# Fitting a nanobody to an acidic helical surface

A surface crowded with carboxylates poses a chemical problem. Covering those groups strips away their water, so a binder has to repay them with hydrogen bonds or opposite charges while also fitting the nonpolar atoms between them. The site here, on a bacterial DUF86 domain-containing protein, was such a surface: mostly helical and rich in glutamate, with leucines and basic residues mixed in.

Target sequence: MTGALADLPLKNKRQFLKNRHNIAAAESYLRRSLEALFDIGRHILAKSFGFPATEYKEIARGLQDKKILNEEEAELMRKMAGYRNRMVHFYHEITPEELHEICLNHLDEINLLLDRMLHSIGKKE

Starting nanobody (VHH) sequence: QLQLVESGGGLVQAGGSMRLSCAASRNFNILSMGWHRQAPGKQRELVAKILGGTIKYADSVKGRFTISRDNTKNTVYLQMNSLKVEDTAVYYCAARLSGSNEYYWGQGTQVTVSS

Computed backbone of the complex, before any changes:
Amino acid sequence: MTGALADLPLKNKRQFLKNRHNIAAAESYLRRSLEALFDIGRHILAKSFGFPATEYKEIARGLQDKKILNEEEAELMRKMAGYRNRMVHFYHEITPEELHEICLNHLDEINLLLDRMLHSIGKKE
Amino acid sequence: QLQLVESGGGLVQAGGSMRLSCAASRNFNILSMGWHRQAPGKQRELVAKILGGTIKYADSVKGRFTISRDNTKNTVYLQMNSLKVEDTAVYYCAARLSGSNEYYWGQGTQVTVSS
């Protein structure tokens, strides 16, 4: 059995929005994925460069400055910081419709950033 | 290697429309795709790009041009409406791969807008 995101009806917007369980599961998955993304980024900066960062946008800027991320990758990571900030600090300003759009169209961006950062640590061929 | 093939250019009267297409030889690790143009005697400039799920336009084309991507293909499109003589240029497809600081460029396609 695959994870909760694989069970969500993302391709059918009406079906997705009809069930509050879908919305809650997507919100939880997105939040945890963003937190993991920035925790890895913070770890890289602190461990490899001695640069402790507290804010998510500082982490994105630091990874660009240390050339872990290229210019466009850092731009994507700053967008992700914006999503996380809105989810936590603006009292549910992300609507179910926007949450659906993020999960349908932007999860691949999170995975891309994770892969890039993990590859940087591992130095894989 | 990533190869980009543009199509759809040509001659069009001012006020007209034209659609450009760009096919990439592969779609893995493509971070962004978009269009740049170079008019005679000018430097190449960004027209529109898709970076992940985010779209950006040059101010000079906002409201007139629309960039789109076929989610099942490695193809990007530029719909150009309300064309002006100043839109005359060679239009280049551009892509950047994840982990690279270099752009990959197509051969370019001429767009000529006559009055």
């Amino acid at each position: 059995m695959t994870g909760a995101l694989a069970d969500l009806p993302l391709k059918n917007k009406r079906q997705f929005l009809k069930n509050r369980h879908n919305i809650a599961a997507a919100e939880s998955y997105l939040r945890r994925s963003l937190e993991a993304l920035f925790d890895i980024g913070r770890h890289i900066l602190a461990k490899s460069f001695g640069f402790p960062a507290t804010e998510y946008k500082e982490i994105a800027r630091g990874l660009q400055d240390k050339k872990i991320l290229n210019e466009e990758e850092a731009e994507l990571m700053r967008k992700m910081a914006g999503y996380r900030n809105r989810m936590v600090h603006f009292y549910h300003e992300i609507t179910p419709e926007e949450l659906h759009e993020i999960c349908l169209n932007h999860l691949d961006e999170i995975n891309l950033l994770l892969d890039r950062m993990l590859h940087s640590i591992g130095k894989k061929e | 290697q990533l190869q980009l093939v543009e199509s759809g250019g040509g001659l069009v009267q001012a006020g007209g429309s034209m659609r450009l297409s760009c096919a990439a030889s592969r779609n893995f690790n493509i971070l962004s795709m978009g269009w740049h143009r170079q008019a005679p005697g000018k430097q190449r400039e960004l027209v529109a790009k898709i970076l992940g799920g985010t779209i950006k336009y040059a101010d000079s084309v906002k409201g007139r041009f629309t960039i789109s991507r076929d989610n099942t293909k490695n193809t990007v499109y530029l719909q150009m409406n309300s064309l002006k003589v100043e839109d005359t240029a060679v239009y280049y497809c551009a892509a950047r791969l994840s982990g690279s600081n270099e752009y990959y460029w197509g051969q370019g396609t001429q767009v000529t807008v006559s009055s």

Every structure described, and every gain, loss or neutral effect, was a computational estimate rather than a measurement. Numbering is sequential along each chain and follows no antibody scheme.

At the start, target Glu72 was surrounded by the binder's Leu31 and Ser32 (CDR1), Lys49 and Leu51 (CDR2), and Arg96 and Tyr103 (CDR3). Each candidate was made from, and compared with, the best design so far, called the incumbent.

## Gly99Pro

As a result of Gly99Pro in CDR3, predicted affinity fell. The glycine backbone had hydrogen-bonded to target Glu73, whereas the proline variant could not be placed reliably. Proline lacks an amide hydrogen and restricts the backbone, and either feature could have disturbed this loop. The starting design remained the incumbent.

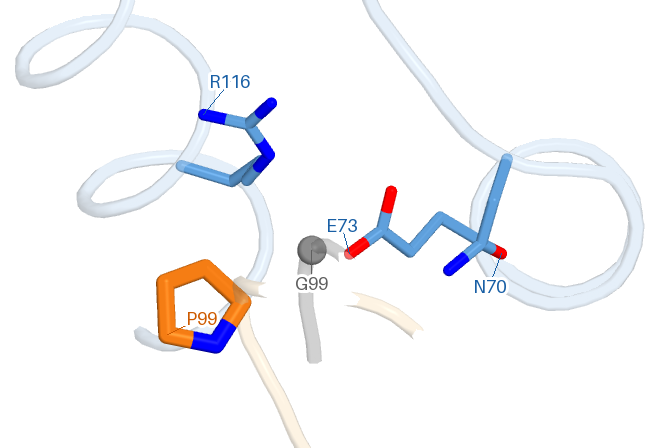
Gly99Pro laid onto the earlier pose near target Asn70, Glu73 and Arg116, with the old residue gray, the new one orange and target residues blue. The close-ups each come from a single predicted structure, whose polar contacts are dashed; the discussion ignores those that don't recur across predictions.

## Arg96Ile

The computed outcome of Arg96Ile in CDR3 was no real change in binding. Isoleucine rested against target Glu72 as arginine had, suggesting that packing was enough here in this design. Arg96 was retained.

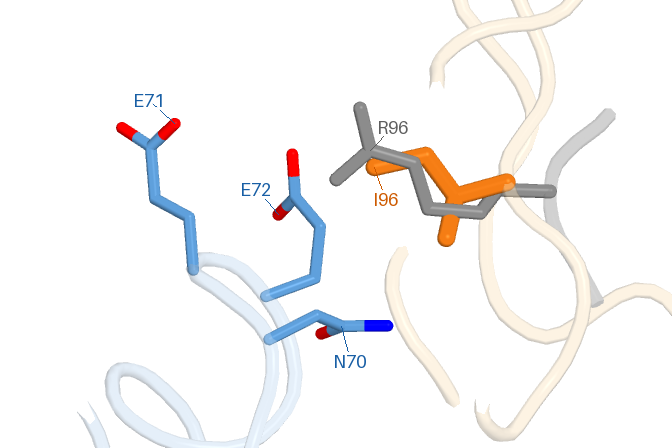
Arg96Ile beside target Asn70, Glu71 and Glu72.

## Ser98Val

With Ser98Val installed in CDR3, the nanobody was predicted to be a superior binder. Serine's hydrogen bond to target Glu73 gave way to valine packing against target Leu112 and Arg116. Elsewhere, binder Lys73 gained a salt bridge to target Asp108. A leucine and the hydrocarbon stem of an arginine offer nonpolar surface, which plausibly suited valine better than a hydroxyl. This candidate became the incumbent.

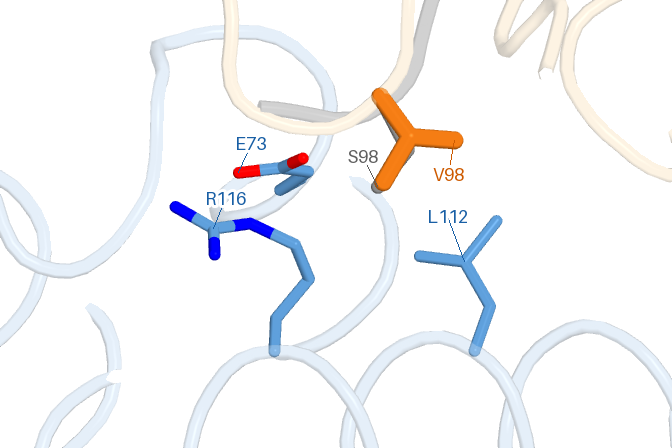
Ser98Val with target Glu73, Leu112 and Arg116.

## Leu51His

When Leu51His was made in CDR2, modelled recognition of the target deteriorated sharply. Leucine had nestled against target Glu72, Glu75 and Leu76, and no dependable arrangement emerged with histidine. A flat, polar ring may have fitted poorly against the target's leucine and glutamate methylenes. Leu51 stayed.

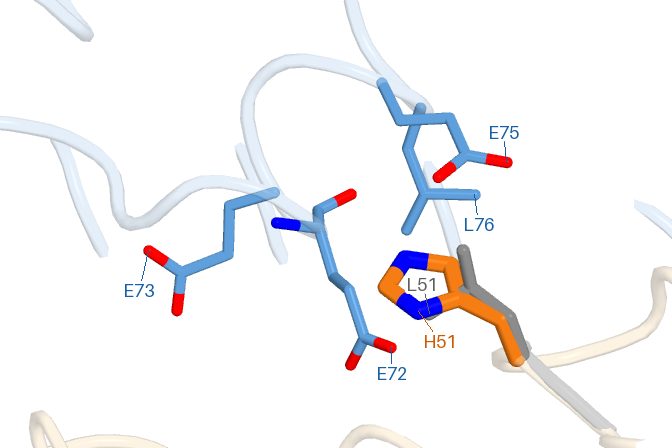
Leu51His laid onto the earlier pose, with target Glu72, Glu73, Glu75 and Leu76.

## Gly53Tyr

Once the binder took on Gly53Tyr in CDR2, its expected engagement was severely impaired. Glycine had made a backbone hydrogen bond to target Glu109, but the variant's placement was uncertain. Such a close backbone approach probably left little room for an aromatic ring. The mutation was dropped.

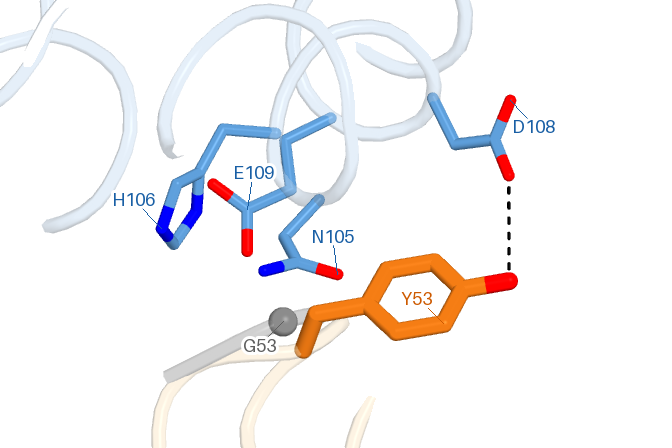
Gly53Tyr near target Asn105, His106, Asp108 and Glu109.

## Leu51Ile/Arg96Phe

Introducing Leu51Ile/Arg96Phe greatly decreased predicted affinity. In the incumbent, Leu51 lay against target Glu72, Glu75 and Leu76, and Arg96 now formed a salt bridge with target Glu72 as well as packing against it. The candidate gave no trustworthy complex. Altered branching at 51, lost charge at 96, or both could have been responsible, and neither mutation was kept.

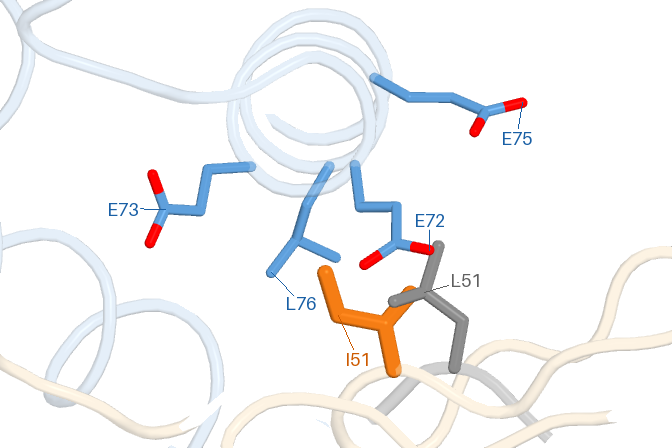
Leu51Ile with target Glu72, Glu73, Glu75 and Leu76.

## Arg96Lys

As a result of Arg96Lys, much predicted affinity was lost. Lysine kept the charge that had paired with target Glu72, yet no convincing binding mode was found. Arginine's reach and broad guanidinium group may have mattered once the salt bridge was present; isoleucine had been tolerated in a design without that bridge. The incumbent stood.

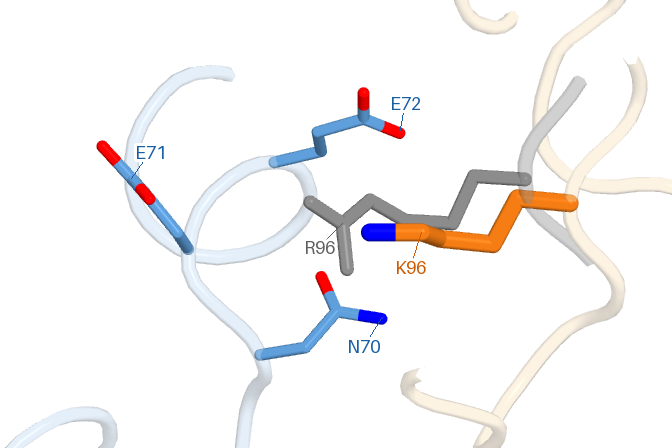
Arg96Lys beside target Asn70, Glu71 and Glu72.

## Gly52Arg/Asn101Tyr

The computed outcome of Gly52Arg/Asn101Tyr was a large loss of binding. Gly52 in CDR2 had only grazed target Glu109, and Asn101 in CDR3 had scarcely reached target Asn70. With the variant's position unresolved, these faint contacts explained little, and neither mutation could be blamed alone. Both were discarded.

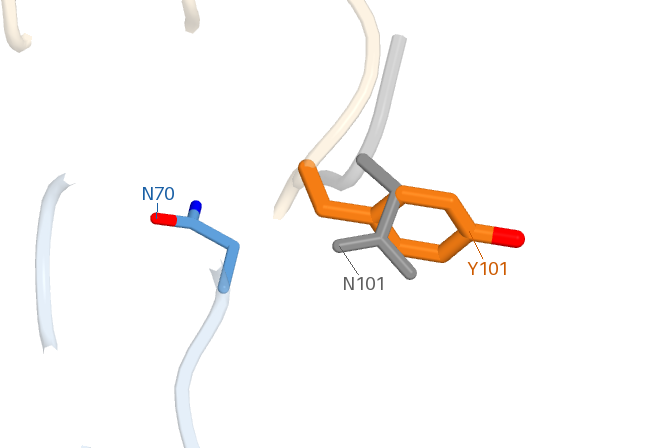
Asn101Tyr laid onto the earlier pose beside target Asn70.

## Gly52Lys

With Gly52Lys installed, the nanobody was modelled as a better binder. Where glycine had hardly met target Glu109, lysine lay against both it and target Leu112. Its long chain probably filled vacant space, with a charge suited to the acidic surroundings, although it showed no salt bridge. Binder Leu31 lost its contact with target Leu112, and binder Lys73 its bridge to target Asp108. The candidate nevertheless became the incumbent.

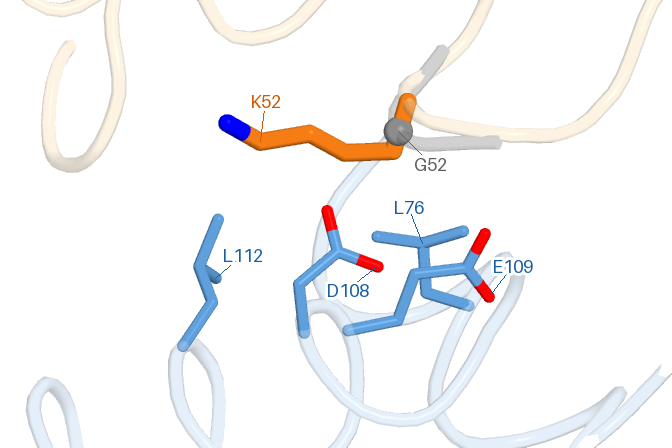
Gly52Lys among target Leu76, Asp108, Glu109 and Leu112.

## Ser100Asp

When Ser100Asp was made in CDR3, predicted recognition continued essentially unaltered. Both residues hydrogen-bonded to target Asn70 through the backbone, which may explain why the side chain mattered little. Ser100 was retained.

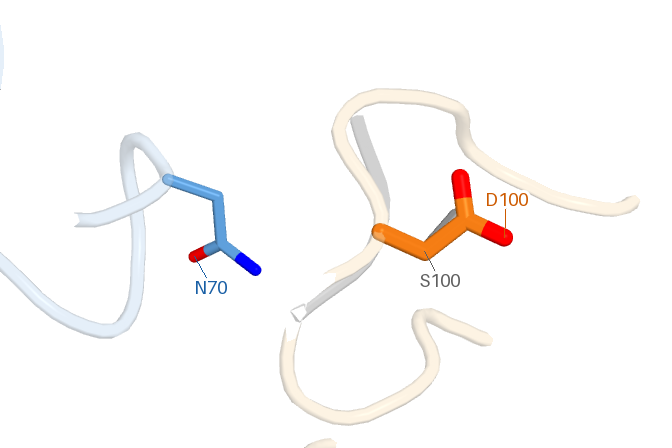
Ser100Asp beside target Asn70.

## Asn101Gln/Tyr103Arg

Once the binder took on Asn101Gln/Tyr103Arg in CDR3, its expected engagement was enhanced. The longer glutamine settled against target Asn70, which asparagine had only brushed. Tyr103, by then hydrogen-bonded to target Glu71, gave way to an arginine that formed a salt bridge with target Glu72. Target Asn70 also gained packing from binder Arg96 and a backbone hydrogen bond from binder Leu97. Charge pairing and a closer loop fit may both have helped, but the mutations were not tested separately. They entered the incumbent together.

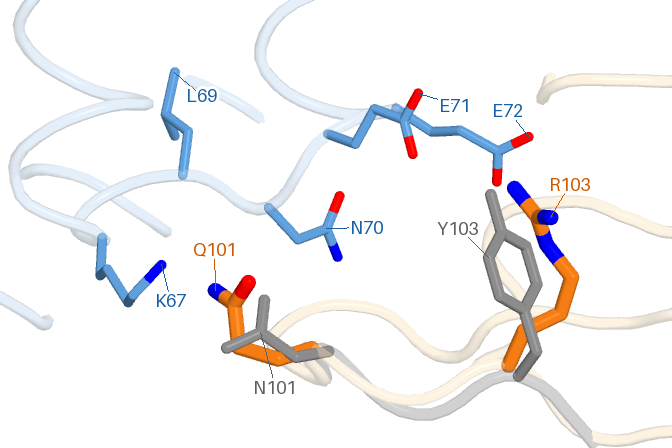
Asn101Gln/Tyr103Arg with target Lys67, Leu69, Asn70, Glu71 and Glu72.

## Gly99Gln

Introducing Gly99Gln sharply decreased computed affinity. The backbone hydrogen bond to target Glu73 was replaced by one to target Arg116. Binder Leu31 also lost its packing against target Glu72 and Glu73, as did binder Lys52 against target Leu112. Accommodating the side chain apparently disturbed the other loops too. Gly99 stayed.

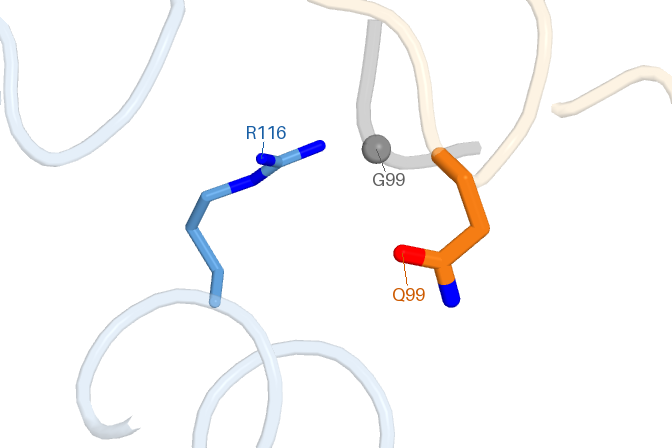
Gly99Gln near target Arg116, with the old binder laid onto the new pose.

## Val98Ile

As a result of Val98Ile, predicted affinity was neither appreciably gained nor lost. In this incumbent, valine leaned on target Arg116, while isoleucine reached target Leu112 as well. A small branched side chain seemed sufficient, and valine was kept.

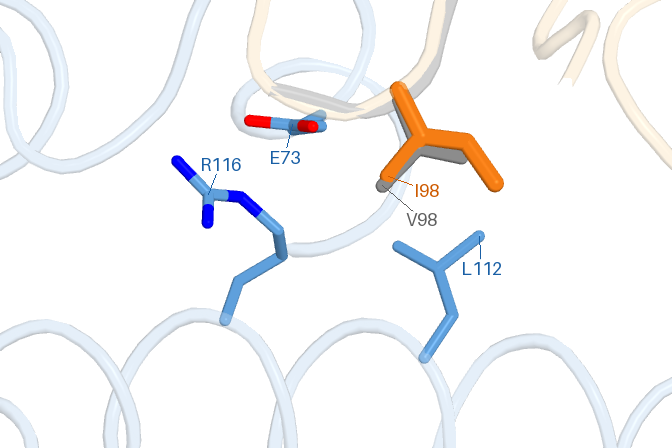
Val98Ile with target Glu73, Leu112 and Arg116.

## Gly99Asn

The modelled outcome of Gly99Asn was a large loss of binding. Asparagine preserved the backbone hydrogen bond to target Glu73 and added hydrogen bonding and packing with target Arg116, so the contacts did not explain the result. Taken with proline and glutamine, it suggested that the loop depended on glycine's small size or backbone freedom. The incumbent stood.

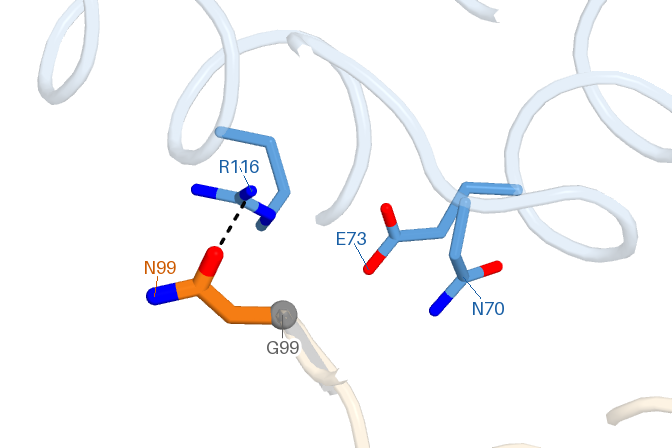
Gly99Asn near target Asn70, Glu73 and Arg116.

## Lys56Ile

With Lys56Ile installed in CDR2, the nanobody was predicted to be a roughly equivalent binder. Lys56 had formed a salt bridge with target Glu75 in the starting design, but by now it merely skimmed that residue, as did isoleucine. The position appeared to have become peripheral, and lysine remained.

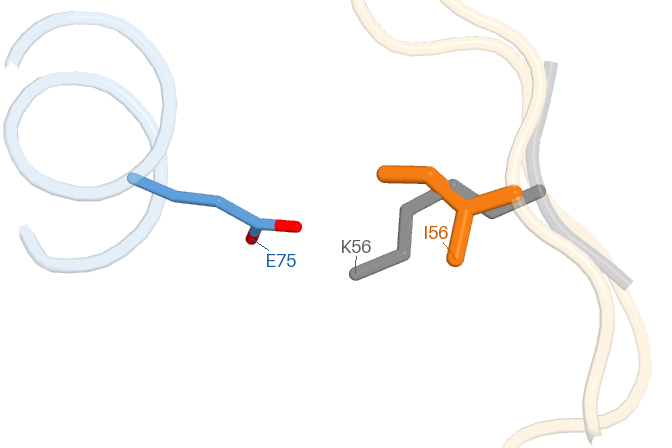
Lys56Ile beside target Glu75.

## Lys52Gly/Thr54Phe

When Lys52Gly/Thr54Phe was made in CDR2, computed recognition stayed about the same. Returning to glycine gave up packing against target Glu109 and Leu112, leaving a glancing contact with the former. Phenylalanine exchanged threonine's hydrogen bond to target Lys79 for packing across target Leu76, Lys79, Tyr83, His106 and Glu109. The ring may have offset the missing lysine, but Thr54Phe was never tested alone. Neither mutation was carried forward.

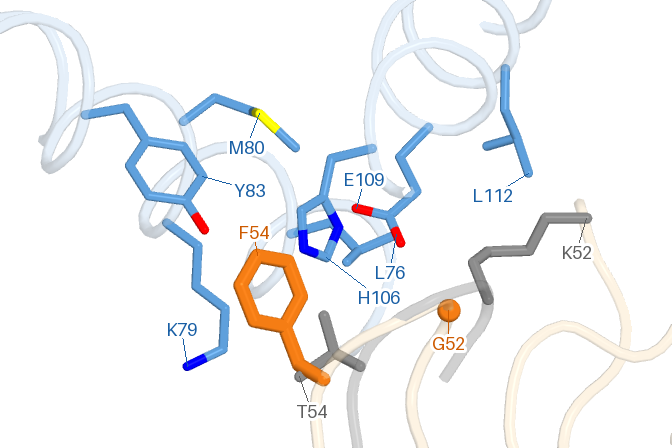
Lys52Gly/Thr54Phe among target Leu76, Lys79, Tyr83, His106, Glu109 and Leu112.

## The final design: Gly52Lys/Ser98Val/Asn101Gln/Tyr103Arg

The best design overall: QLQLVESGGGLVQAGGSMRLSCAASRNFNILSMGWHRQAPGKQRELVAKILKGTIKYADSVKGRFTISRDNTKNTVYLQMNSLKVEDTAVYYCAARLVGSQERYWGQGTQVTVSS

Its predicted binding was far better than that of the starting design, although its interface was modelled with only moderate confidence.

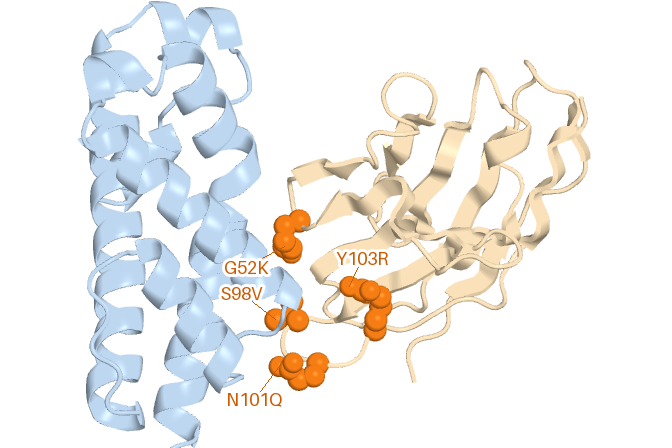
The final complex, with the target pale blue, the binder pale orange and the side chains that differ from the start as orange spheres.

## What this target wants from a binder

The predictions favored positive charge focused on target Glu72. Binder Lys49, Arg96 and Arg103 formed salt bridges to it, and Ser32 supplied a hydrogen bond. Lys49 also paired with target Glu75, and Arg96 with target Glu71.

Around that center, they favored aliphatic packing: leucines at binder positions 31 and 51, lysine at 52 against target Glu109 and Leu112, and valine or isoleucine at 98 against target Arg116. The binder's backbone carried contacts too, with Gly53 bonding to target Glu109, Gly99 to target Glu73, and residues 97 and 100 to target Asn70, where Gln101 also packed. Binder positions 56 and 100 tolerated the substitutions tried.

The predictions disfavored every tested replacement of binder Gly99, a bulky ring at 53, histidine at 51, and lysine in place of a salt-bridging Arg96. Even on this acidic surface, side-chain shape and room for the backbone appeared to matter alongside charge.